Student: What surface does the nanobody cover on its target, an EthD family reductase from Acetobacteraceae?

The target sequence is: MFVVSVMYPTEDDTAFDFDYYMKTHIPMVQSLWTAFGVRDIRVLRGTGAPGGGQPAYLAIAHLTFPSASDFEKAVAQHGQEVMGDIPKFTNIKPLLQFSELLT

The starting nanobody is: EVQLVESGGGLVQPGGSLRLSCAASGFTISKYDMAWFRQAPGKEREFVAESWGGVITRYGASVVGRFTMSRDDSKNTVYLQMNSLRAEDTAVYYCAATPAFSSTPEYEYWGQGTLVTVSS

Predicted complex (target, then binder):
């Protein structure tokens, strides 16, 4: 399984609207990308770092796809709608990482 | 060869306007995140504006409401319209580019910069 990790770095003077994210953004992503096999969307709220202090990321989302090709098709068809919704909940530019699910 | 070439810098009075251009070659800007940074003498480089996700533009707090970034994919060029200029806007302005959907916050390609001086 192919995993896309969407990571929102902790930045000074930024906000992240978790209520909108969980009630609106994530359901929209699931609805638009179900046709491309998205599953097991997991959202993490950052709470800290080892030794104390702020977490490196305020939020992380993991999206599981059957393959990289399925993600590419999902982005090609609905990517602008998904990305264009980001300003509704944050001004943070997310970072992306691709991974293989080993479990 | 990847290049970013800034132009349009110069001397301007407070309250004036300038438009900067950044012409890209060796890649197509439609697949890249594009940004403007600036560095005043003796200061760290400061984020100014960023165009990403196809349609999203983000601005630094010190310039929001006064500067507007735009891109013209057909000319492979990005612009920075700077209005209501202040003395503290005096800096070398850099264009930067990195492939879209990066896993790191750093920009890969940088121009040589164009000087903007705001002085009466």
């Amino acid at each position: 399984m192919f995993v896309v990790s969407v990571m929102y770095p902790t930045e000074d003077d930024t906000a992240f609207d978790f209520d909108y994210y969980m009630k609106t953004h994530i359901p929209m992503v699931q609805s638009l990308w179900t046709a491309f096999g998205v599953r097991d969307i997991r959202v993490l709220r950052g709470t800290g770092a080892p030794g104390g202090g702020q977490p490196a990321y305020l939020a992380i989302a993991h999206l599981t796809f059957p393959s990289a090709s399925d993600f590419e098709k999902a982005v090609a068809q609905h990517g602008q709608e998904v990305m264009g919704d980001i300003p509704k909940f944050t001004n943070i530019k997310p970072l992306l990482q691709f991974s293989e699910l080993l479990t | 060869e990847v290049q970013l070439v800034e132009s349009g810098g110069g001397l301007v009075q407070p309250g004036g306007s300038l438009r900067l251009s950044c012409a890209a070659s060796g890649f197509t800007i439609s697949k890249y995140d594009m940004a403007w940074f600036r560095q005043a003498p003796g200061k760290e480089r400061e984020f100014v504006a960023e165009s990403w996700g196809g349609v999203i533009t983000r601005y630094g707090a010190s310039v929001v409401g006064r500067f507007t970034m735009s891109r013209d994919d057909s000319k492979n060029t990005v612009y920075l319209q700077m209005n209501s200029l202040r003395a503290e806007d005096t800096a070398v302005y850099y264009c930067a580019a990195t492939p879209a959907f990066s896993s790191t916050p750093e920009y890969e390609y940088w121009g040589q910069g164009t000087l903007v001086t705001v002085s009466s």

Tutor: It covers a largely nonpolar patch, including the target's helical Met83, Ile86 and Pro87 and strand residue Leu96, beside charged loop residues Glu11 and Lys93. Numbering is sequential along each chain, with no antibody scheme. The structures and binding changes are a model's predictions for each variant, not measurements.

Student: Take tyrosine in place of the nanobody's Trp52, valine in place of Ile56 and aspartate in place of Glu108. Is predicted binding stronger or weaker?

Tutor: Much stronger, making this the baseline for further mutations. In CDR2, Tyr52 trades the target's Ile86 for Met83, keeping Lys93 and Pro94. Val56 retains only Pro87, while neighboring Val55 gains Gln80 and Met83. Smaller side chains may let the loop settle, though no mutation is isolated. Position 108 has no steady contact either way.

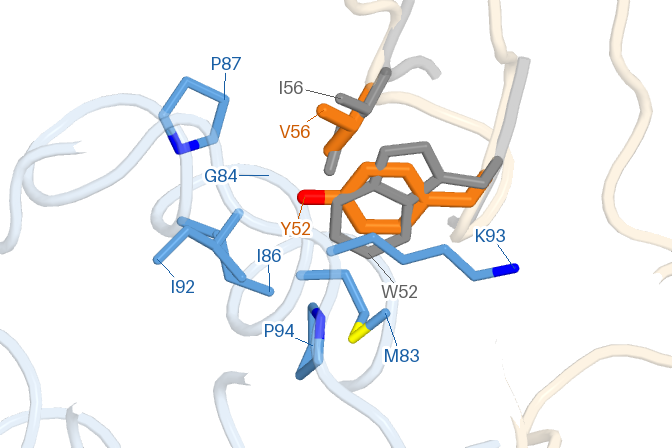
Tyrosine in place of Trp52 and valine in place of Ile56 near target Met83, Pro87 and Lys93, with old side chains gray, new ones orange and target residues blue. In every panel, a dashed line is a polar contact in that particular model; some don't hold up in repeat predictions, and the text doesn't count them.

Student: Do tryptophan in place of Tyr52 and phenylalanine in place of Gly53 strengthen or weaken the modelled complex?

Tutor: They weaken it. Trp52 exchanges the target's Met83 for Ile92, and Phe53 takes up Met83. Two large adjacent rings may fit awkwardly, but either mutation could be responsible.

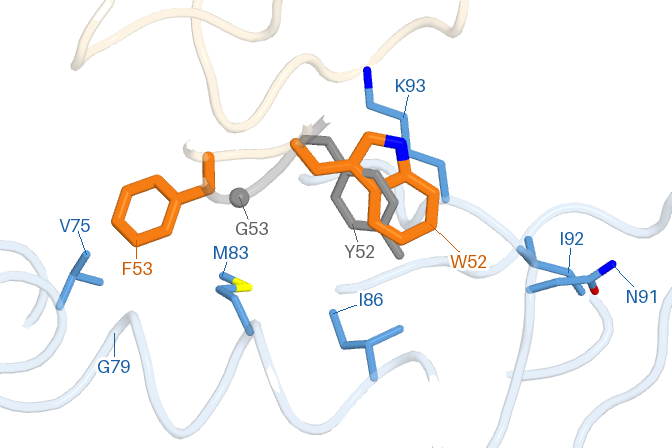
Tryptophan in place of Tyr52 and phenylalanine in place of Gly53, near target Met83 and Ile92.

Student: Are glycine in place of Asp33, methionine in place of Glu50 and phenylalanine in place of Tyr52 a predicted improvement?

Tutor: No, a large step backward, with no reliable binding arrangement. Both acids formed salt bridges to the target's Lys93. Leaving that charge unpaired is a plausible cause, though the ring also loses its hydroxyl.

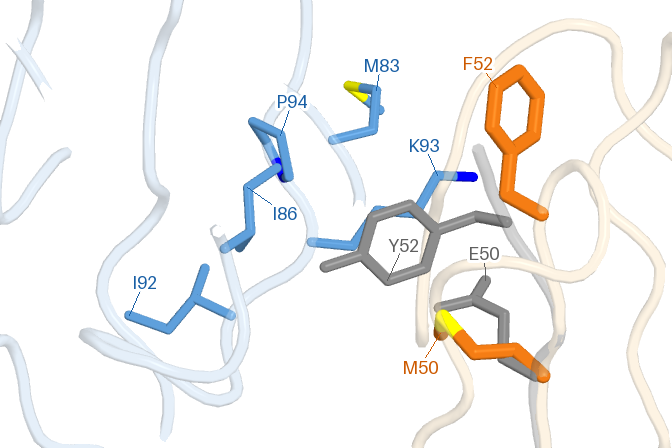
Phenylalanine in place of Tyr52 and methionine in place of Glu50, overlaid on the earlier pose near target Lys93.

Student: Do tyrosine in place of Glu50 and asparagine in place of Ser102 reduce expected binding?

Tutor: Yes, sharply, and the nanobody's placement becomes uncertain. Tyrosine cannot replace the salt bridge to the target's Lys93, and CDR3's Ser102 made a backbone hydrogen bond with target Leu96. Either change could matter.

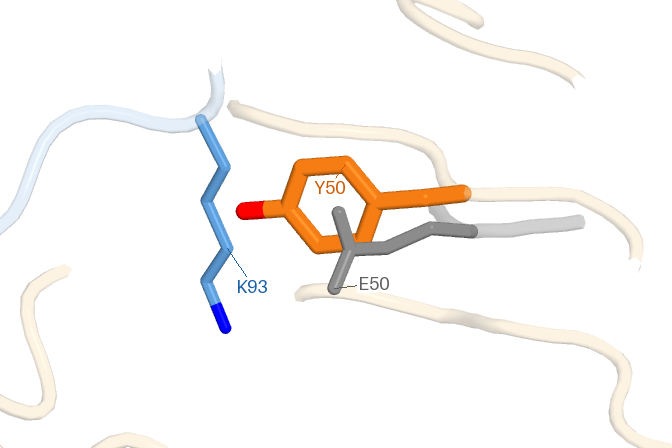
Tyrosine in place of Glu50, beside target Lys93.

Student: With isoleucine in place of both Val55 and Phe101, is computed binding stronger or weaker?

Tutor: Weaker. Ile55 keeps the target's Gln80 but swaps Met83 for Gly84. Ile101 keeps Leu96 but loses Val75, perhaps lacking the ring's reach. The nanobody's Asp33 also packs less against Lys93.

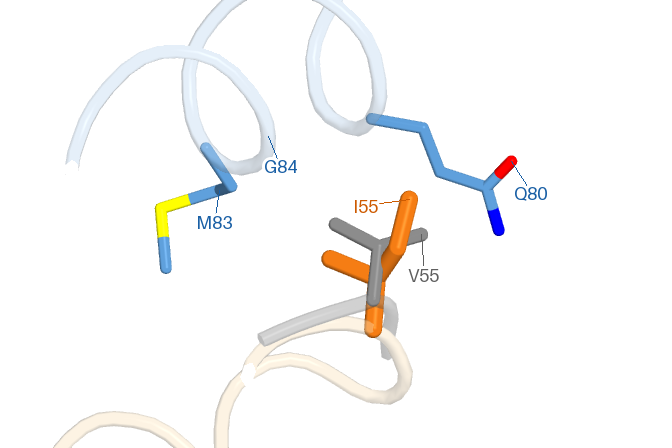
Isoleucine in place of Val55, near target Gln80, Met83 and Gly84.

Student: Does valine in place of Arg58 strengthen or weaken the predicted complex?

Tutor: It weakens it greatly, leaving no convincing pose. Arginine formed a salt bridge with the target's Glu11 and a hydrogen bond to the backbone of Asn91. A short, nonpolar side chain offers neither, which likely explains the loss.

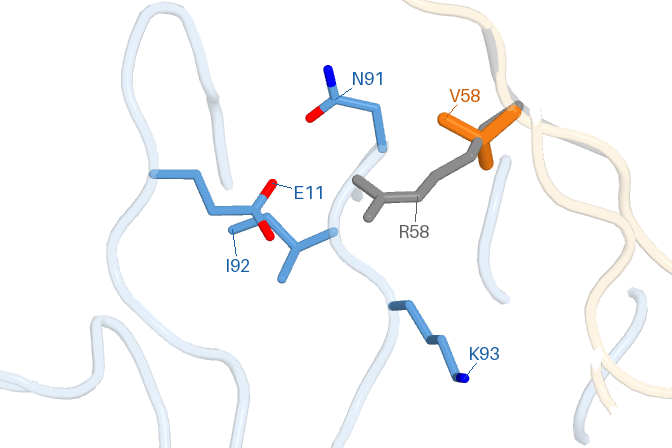
Valine in place of Arg58, overlaid on the earlier pose near target Glu11 and Asn91.

Student: Do phenylalanine in place of Val56, valine in place of Phe101 and lysine in place of Ser103 improve on the baseline in the model?

Tutor: No, they fall far behind, without a dependable pose. The original residues met the target's Pro87, Val75 and Leu96, with Ser103 bonding backbone to backbone with Leu96. Crowding at 56 or lost packing at 101 could contribute, but the effects are inseparable.

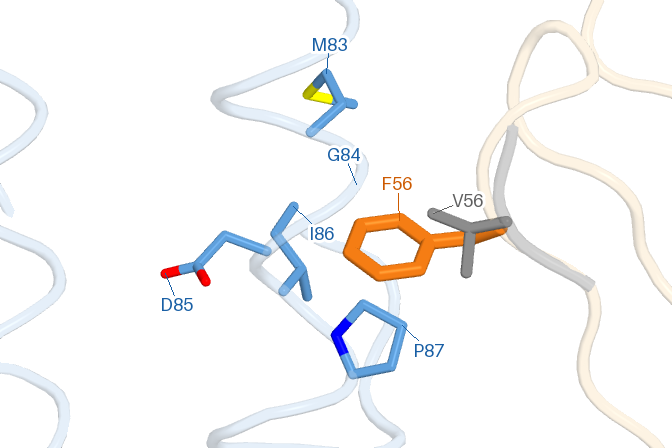
Phenylalanine in place of Val56, overlaid on the earlier pose near target Met83 and Pro87.

Student: Do glycine in place of Arg58 and arginine in place of Ser102 reduce predicted binding?

Tutor: Yes, severely, and the docking is again uncertain. Glycine has no side chain to reach the target's Glu11. That fits the valine result, although the mutation at 102, facing Leu96, may add to the damage.

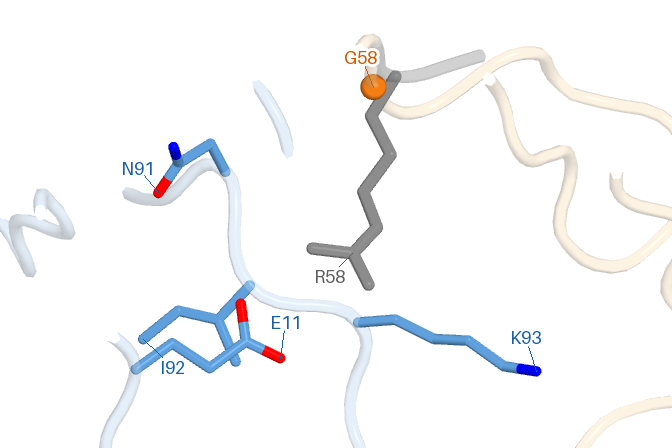
Glycine in place of Arg58, overlaid on the earlier pose near target Glu11 and Asn91.

Student: Is expected binding stronger or weaker with isoleucine in place of Met34 and lysine in place of Pro105?

Tutor: Stronger, and both enter the baseline. Pro105 only grazed the target's Leu95, whereas lysine lies against Pro9 and forms a salt bridge with Glu11. The nanobody's Arg58 gains packing on Lys93, and Tyr59 a backbone hydrogen bond to Asn91. Position 34 makes no lasting contact, so lysine seems the likelier contributor.

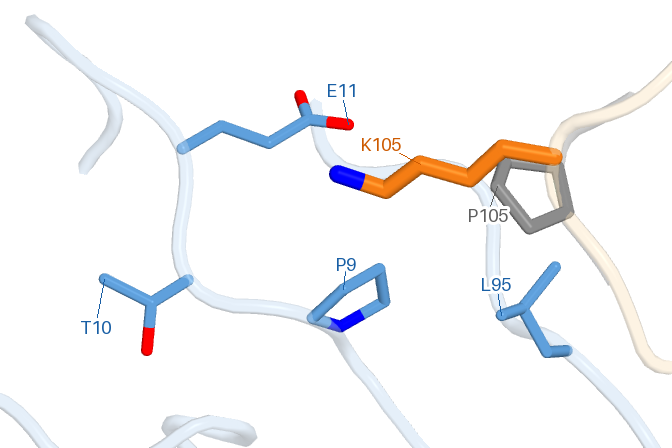
Lysine in place of Pro105, near target Pro9, Glu11 and Leu95.

Student: Does lysine in place of Gly53 strengthen or weaken the computed complex?

Tutor: It weakens it drastically, and no clear pose emerges. Glycine just brushed the target's Met83, and a charge is probably unwelcome in those nonpolar surroundings.

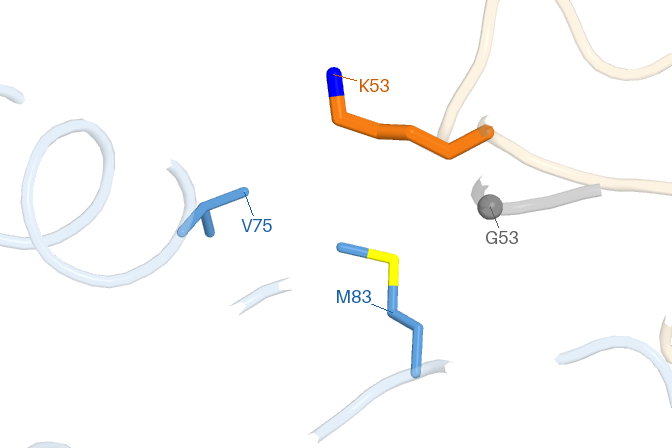
Lysine in place of Gly53, near target Val75 and Met83.

Student: Is glycine in place of Lys105 a predicted improvement?

Tutor: No, a step backward. The contacts with the target's Pro9 and Glu11 disappear, as does Tyr59's hydrogen bond to Asn91. This single mutation suggests that lysine itself helps, beyond merely removing proline.

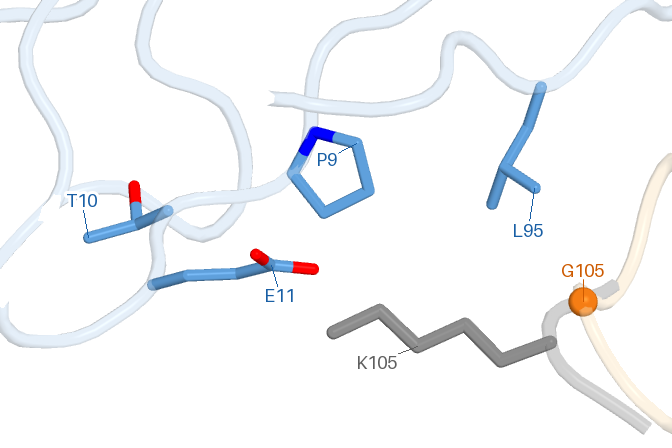
Glycine in place of Lys105, near target Pro9 and Glu11.

Student: Does serine in place of both Val56 and Tyr59 reduce modelled binding?

Tutor: No, it holds, and the baseline stays. Ser56 still touches the target's Pro87 and adds a hydrogen bond to Met83's backbone. Ser59 keeps the bond to Asn91, which uses the nanobody's backbone and so needs no ring.

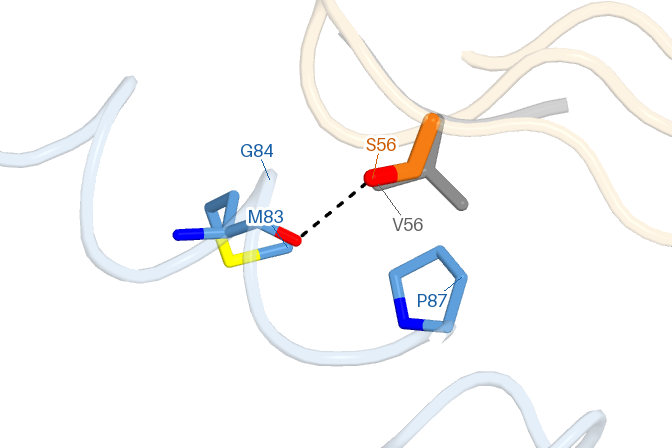
Serine in place of Val56, near target Met83 and Pro87.

Student: With only phenylalanine in place of Gly53, is predicted binding stronger or weaker?

Tutor: Stronger, so it joins the baseline. Where glycine offered almost nothing, the ring nestles against the target's Met83, Ile86 and Pro94, apparently outweighing Tyr52's loss of Met83 and Phe101's loss of Val75. The earlier setback with this ring may therefore reflect Trp52, though the baseline has also changed.

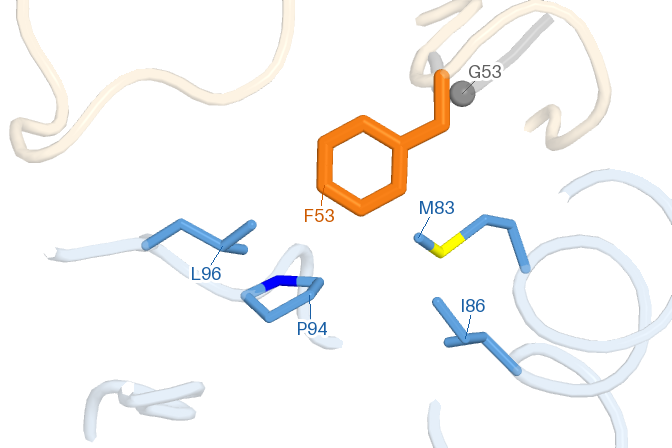
Phenylalanine in place of Gly53, near target Met83, Ile86 and Pro94.

Student: Does isoleucine in place of Val55, alone, strengthen or weaken the modelled complex?

Tutor: It does neither, so valine stays. Isoleucine keeps the target's Gln80 and Met83 and adds Gly84, while the nanobody's Asp33 loses packing on Lys93. This hints that Ile101 caused the earlier pair's decline.

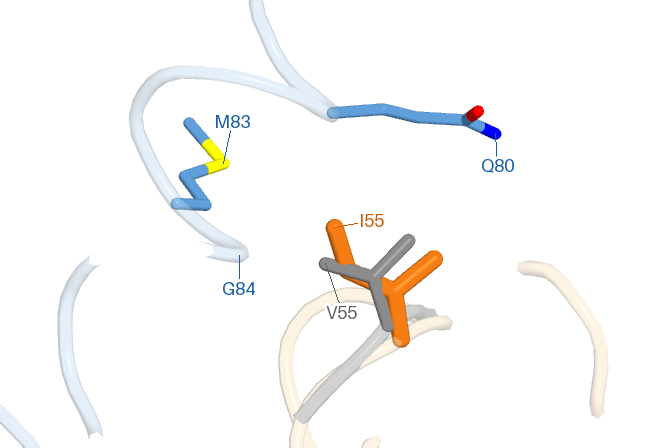
Isoleucine in place of Val55, beside target Gln80, Met83 and Gly84.

Student: Are isoleucine in place of Val56 and arginine in place of Ser102 an expected improvement?

Tutor: No, a major step backward. Ile56 adds the target's Met83 and Ile86 to Pro87, and Arg102 keeps the backbone bond with Leu96. These contacts don't explain the drop.

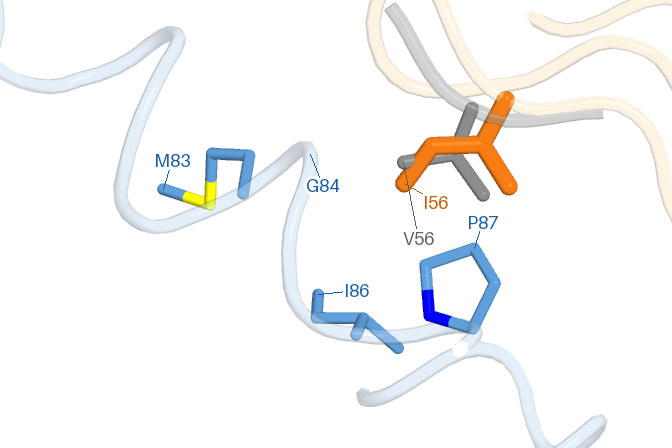
Isoleucine in place of Val56, near target Met83, Ile86 and Pro87.

Student: Does asparagine in place of Ser103 reduce computed binding?

Tutor: Yes. Both residues merely skim the target's Leu95 and Leu96, but the nanobody's Lys105 loses its salt bridge to Glu11, and Arg58 its packing on Asn91. The larger side chain may shift CDR3.

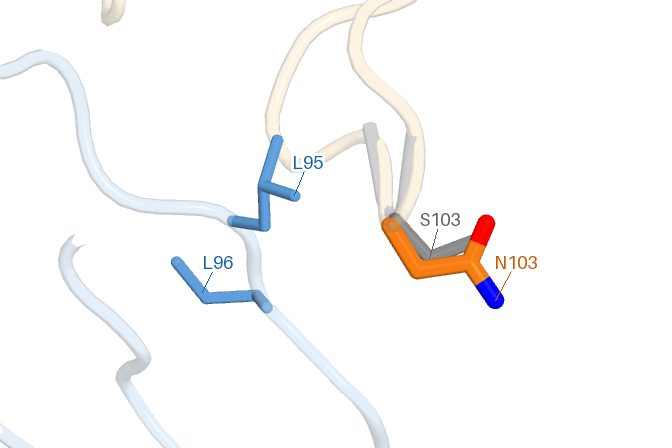
Asparagine in place of Ser103, near target Leu95 and Leu96.

Student: Take leucine in place of Val56, lysine in place of Arg58 and asparagine in place of Ser102. Is predicted binding stronger or weaker?

Tutor: Far weaker. Lys58 still pairs with the target's Glu11 but no longer packs against Asn91 and Lys93. Leu56 gains Ile86, and Asn102 keeps its bond to Leu96, yet the nanobody's Asp33, Tyr52 and Val55 all lose packing. Preserving the charge appears insufficient in this combination.

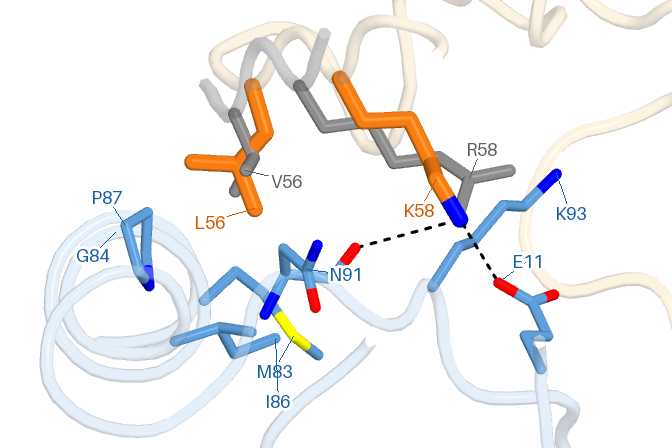
Lysine in place of Arg58 and leucine in place of Val56, near target Glu11, Ile86 and Asn91.

Student: Do leucine in place of Phe53, isoleucine in place of Ser102 and alanine in place of Ser103 strengthen or weaken the predicted complex?

Tutor: They weaken it greatly. Leu53 reaches only the target's Met83, Ile102 loses the backbone bond with Leu96, and Ala103 stays marginal. The nanobody's Arg58 also loses its bridge to Glu11, so several losses may add up.

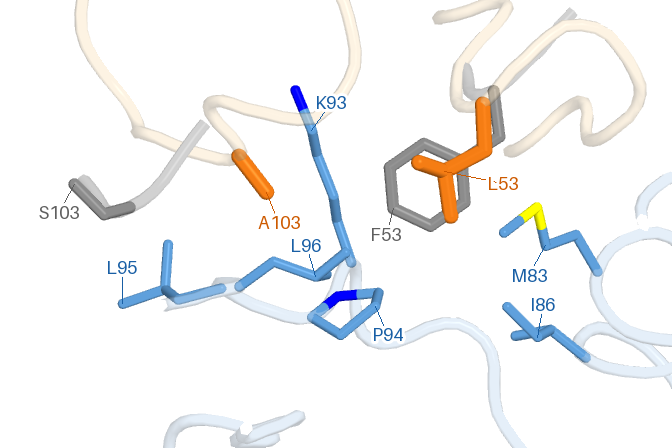
Leucine in place of Phe53 and alanine in place of Ser103, near target Met83, Pro94 and Leu96.

Student: Which design is best overall, and what does this target want?

Tutor: The best carries Ile34, Tyr52, Phe53, Val56, Lys105 and Asp108, with a confidently modelled interface and much stronger predicted binding than the start.

Its sequence is: EVQLVESGGGLVQPGGSLRLSCAASGFTISKYDIAWFRQAPGKEREFVAESYFGVVTRYGASVVGRFTMSRDDSKNTVYLQMNSLRAEDTAVYYCAATPAFSSTKEYDYWGQGTLVTVSS

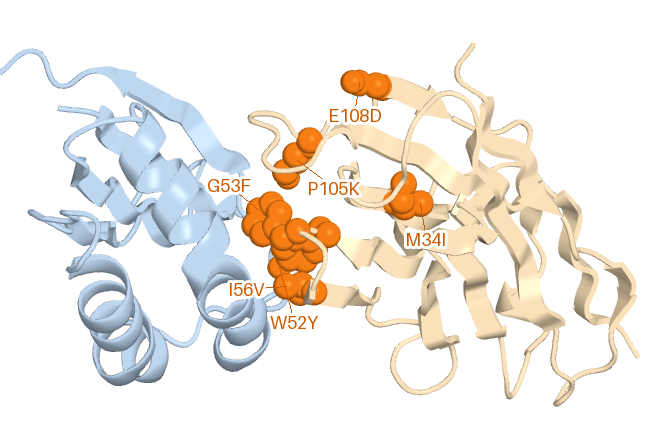
The final complex, with the target pale blue, the nanobody pale orange and changed side chains as orange spheres.

Tutor: The predictions favor complementary charges: the nanobody's Asp33 and Glu50 around target Lys93, and Arg58 and Lys105 against target Glu11. They favor rings at 52, 53 and 101 over the surface formed by the target's Met83, Ile86, Pro94 and Leu96, with tyrosine at 52, valine or isoleucine at 55, and something compact at 56. Serine looks safest at 103, and at 102, whose backbone bonds with Leu96; every variant replacing Ser102 fares far worse, though always alongside other mutations. The predictions argue against removing those charges, putting lysine at 53, or adding bulk at 56, 102 or 103 just to gain contacts.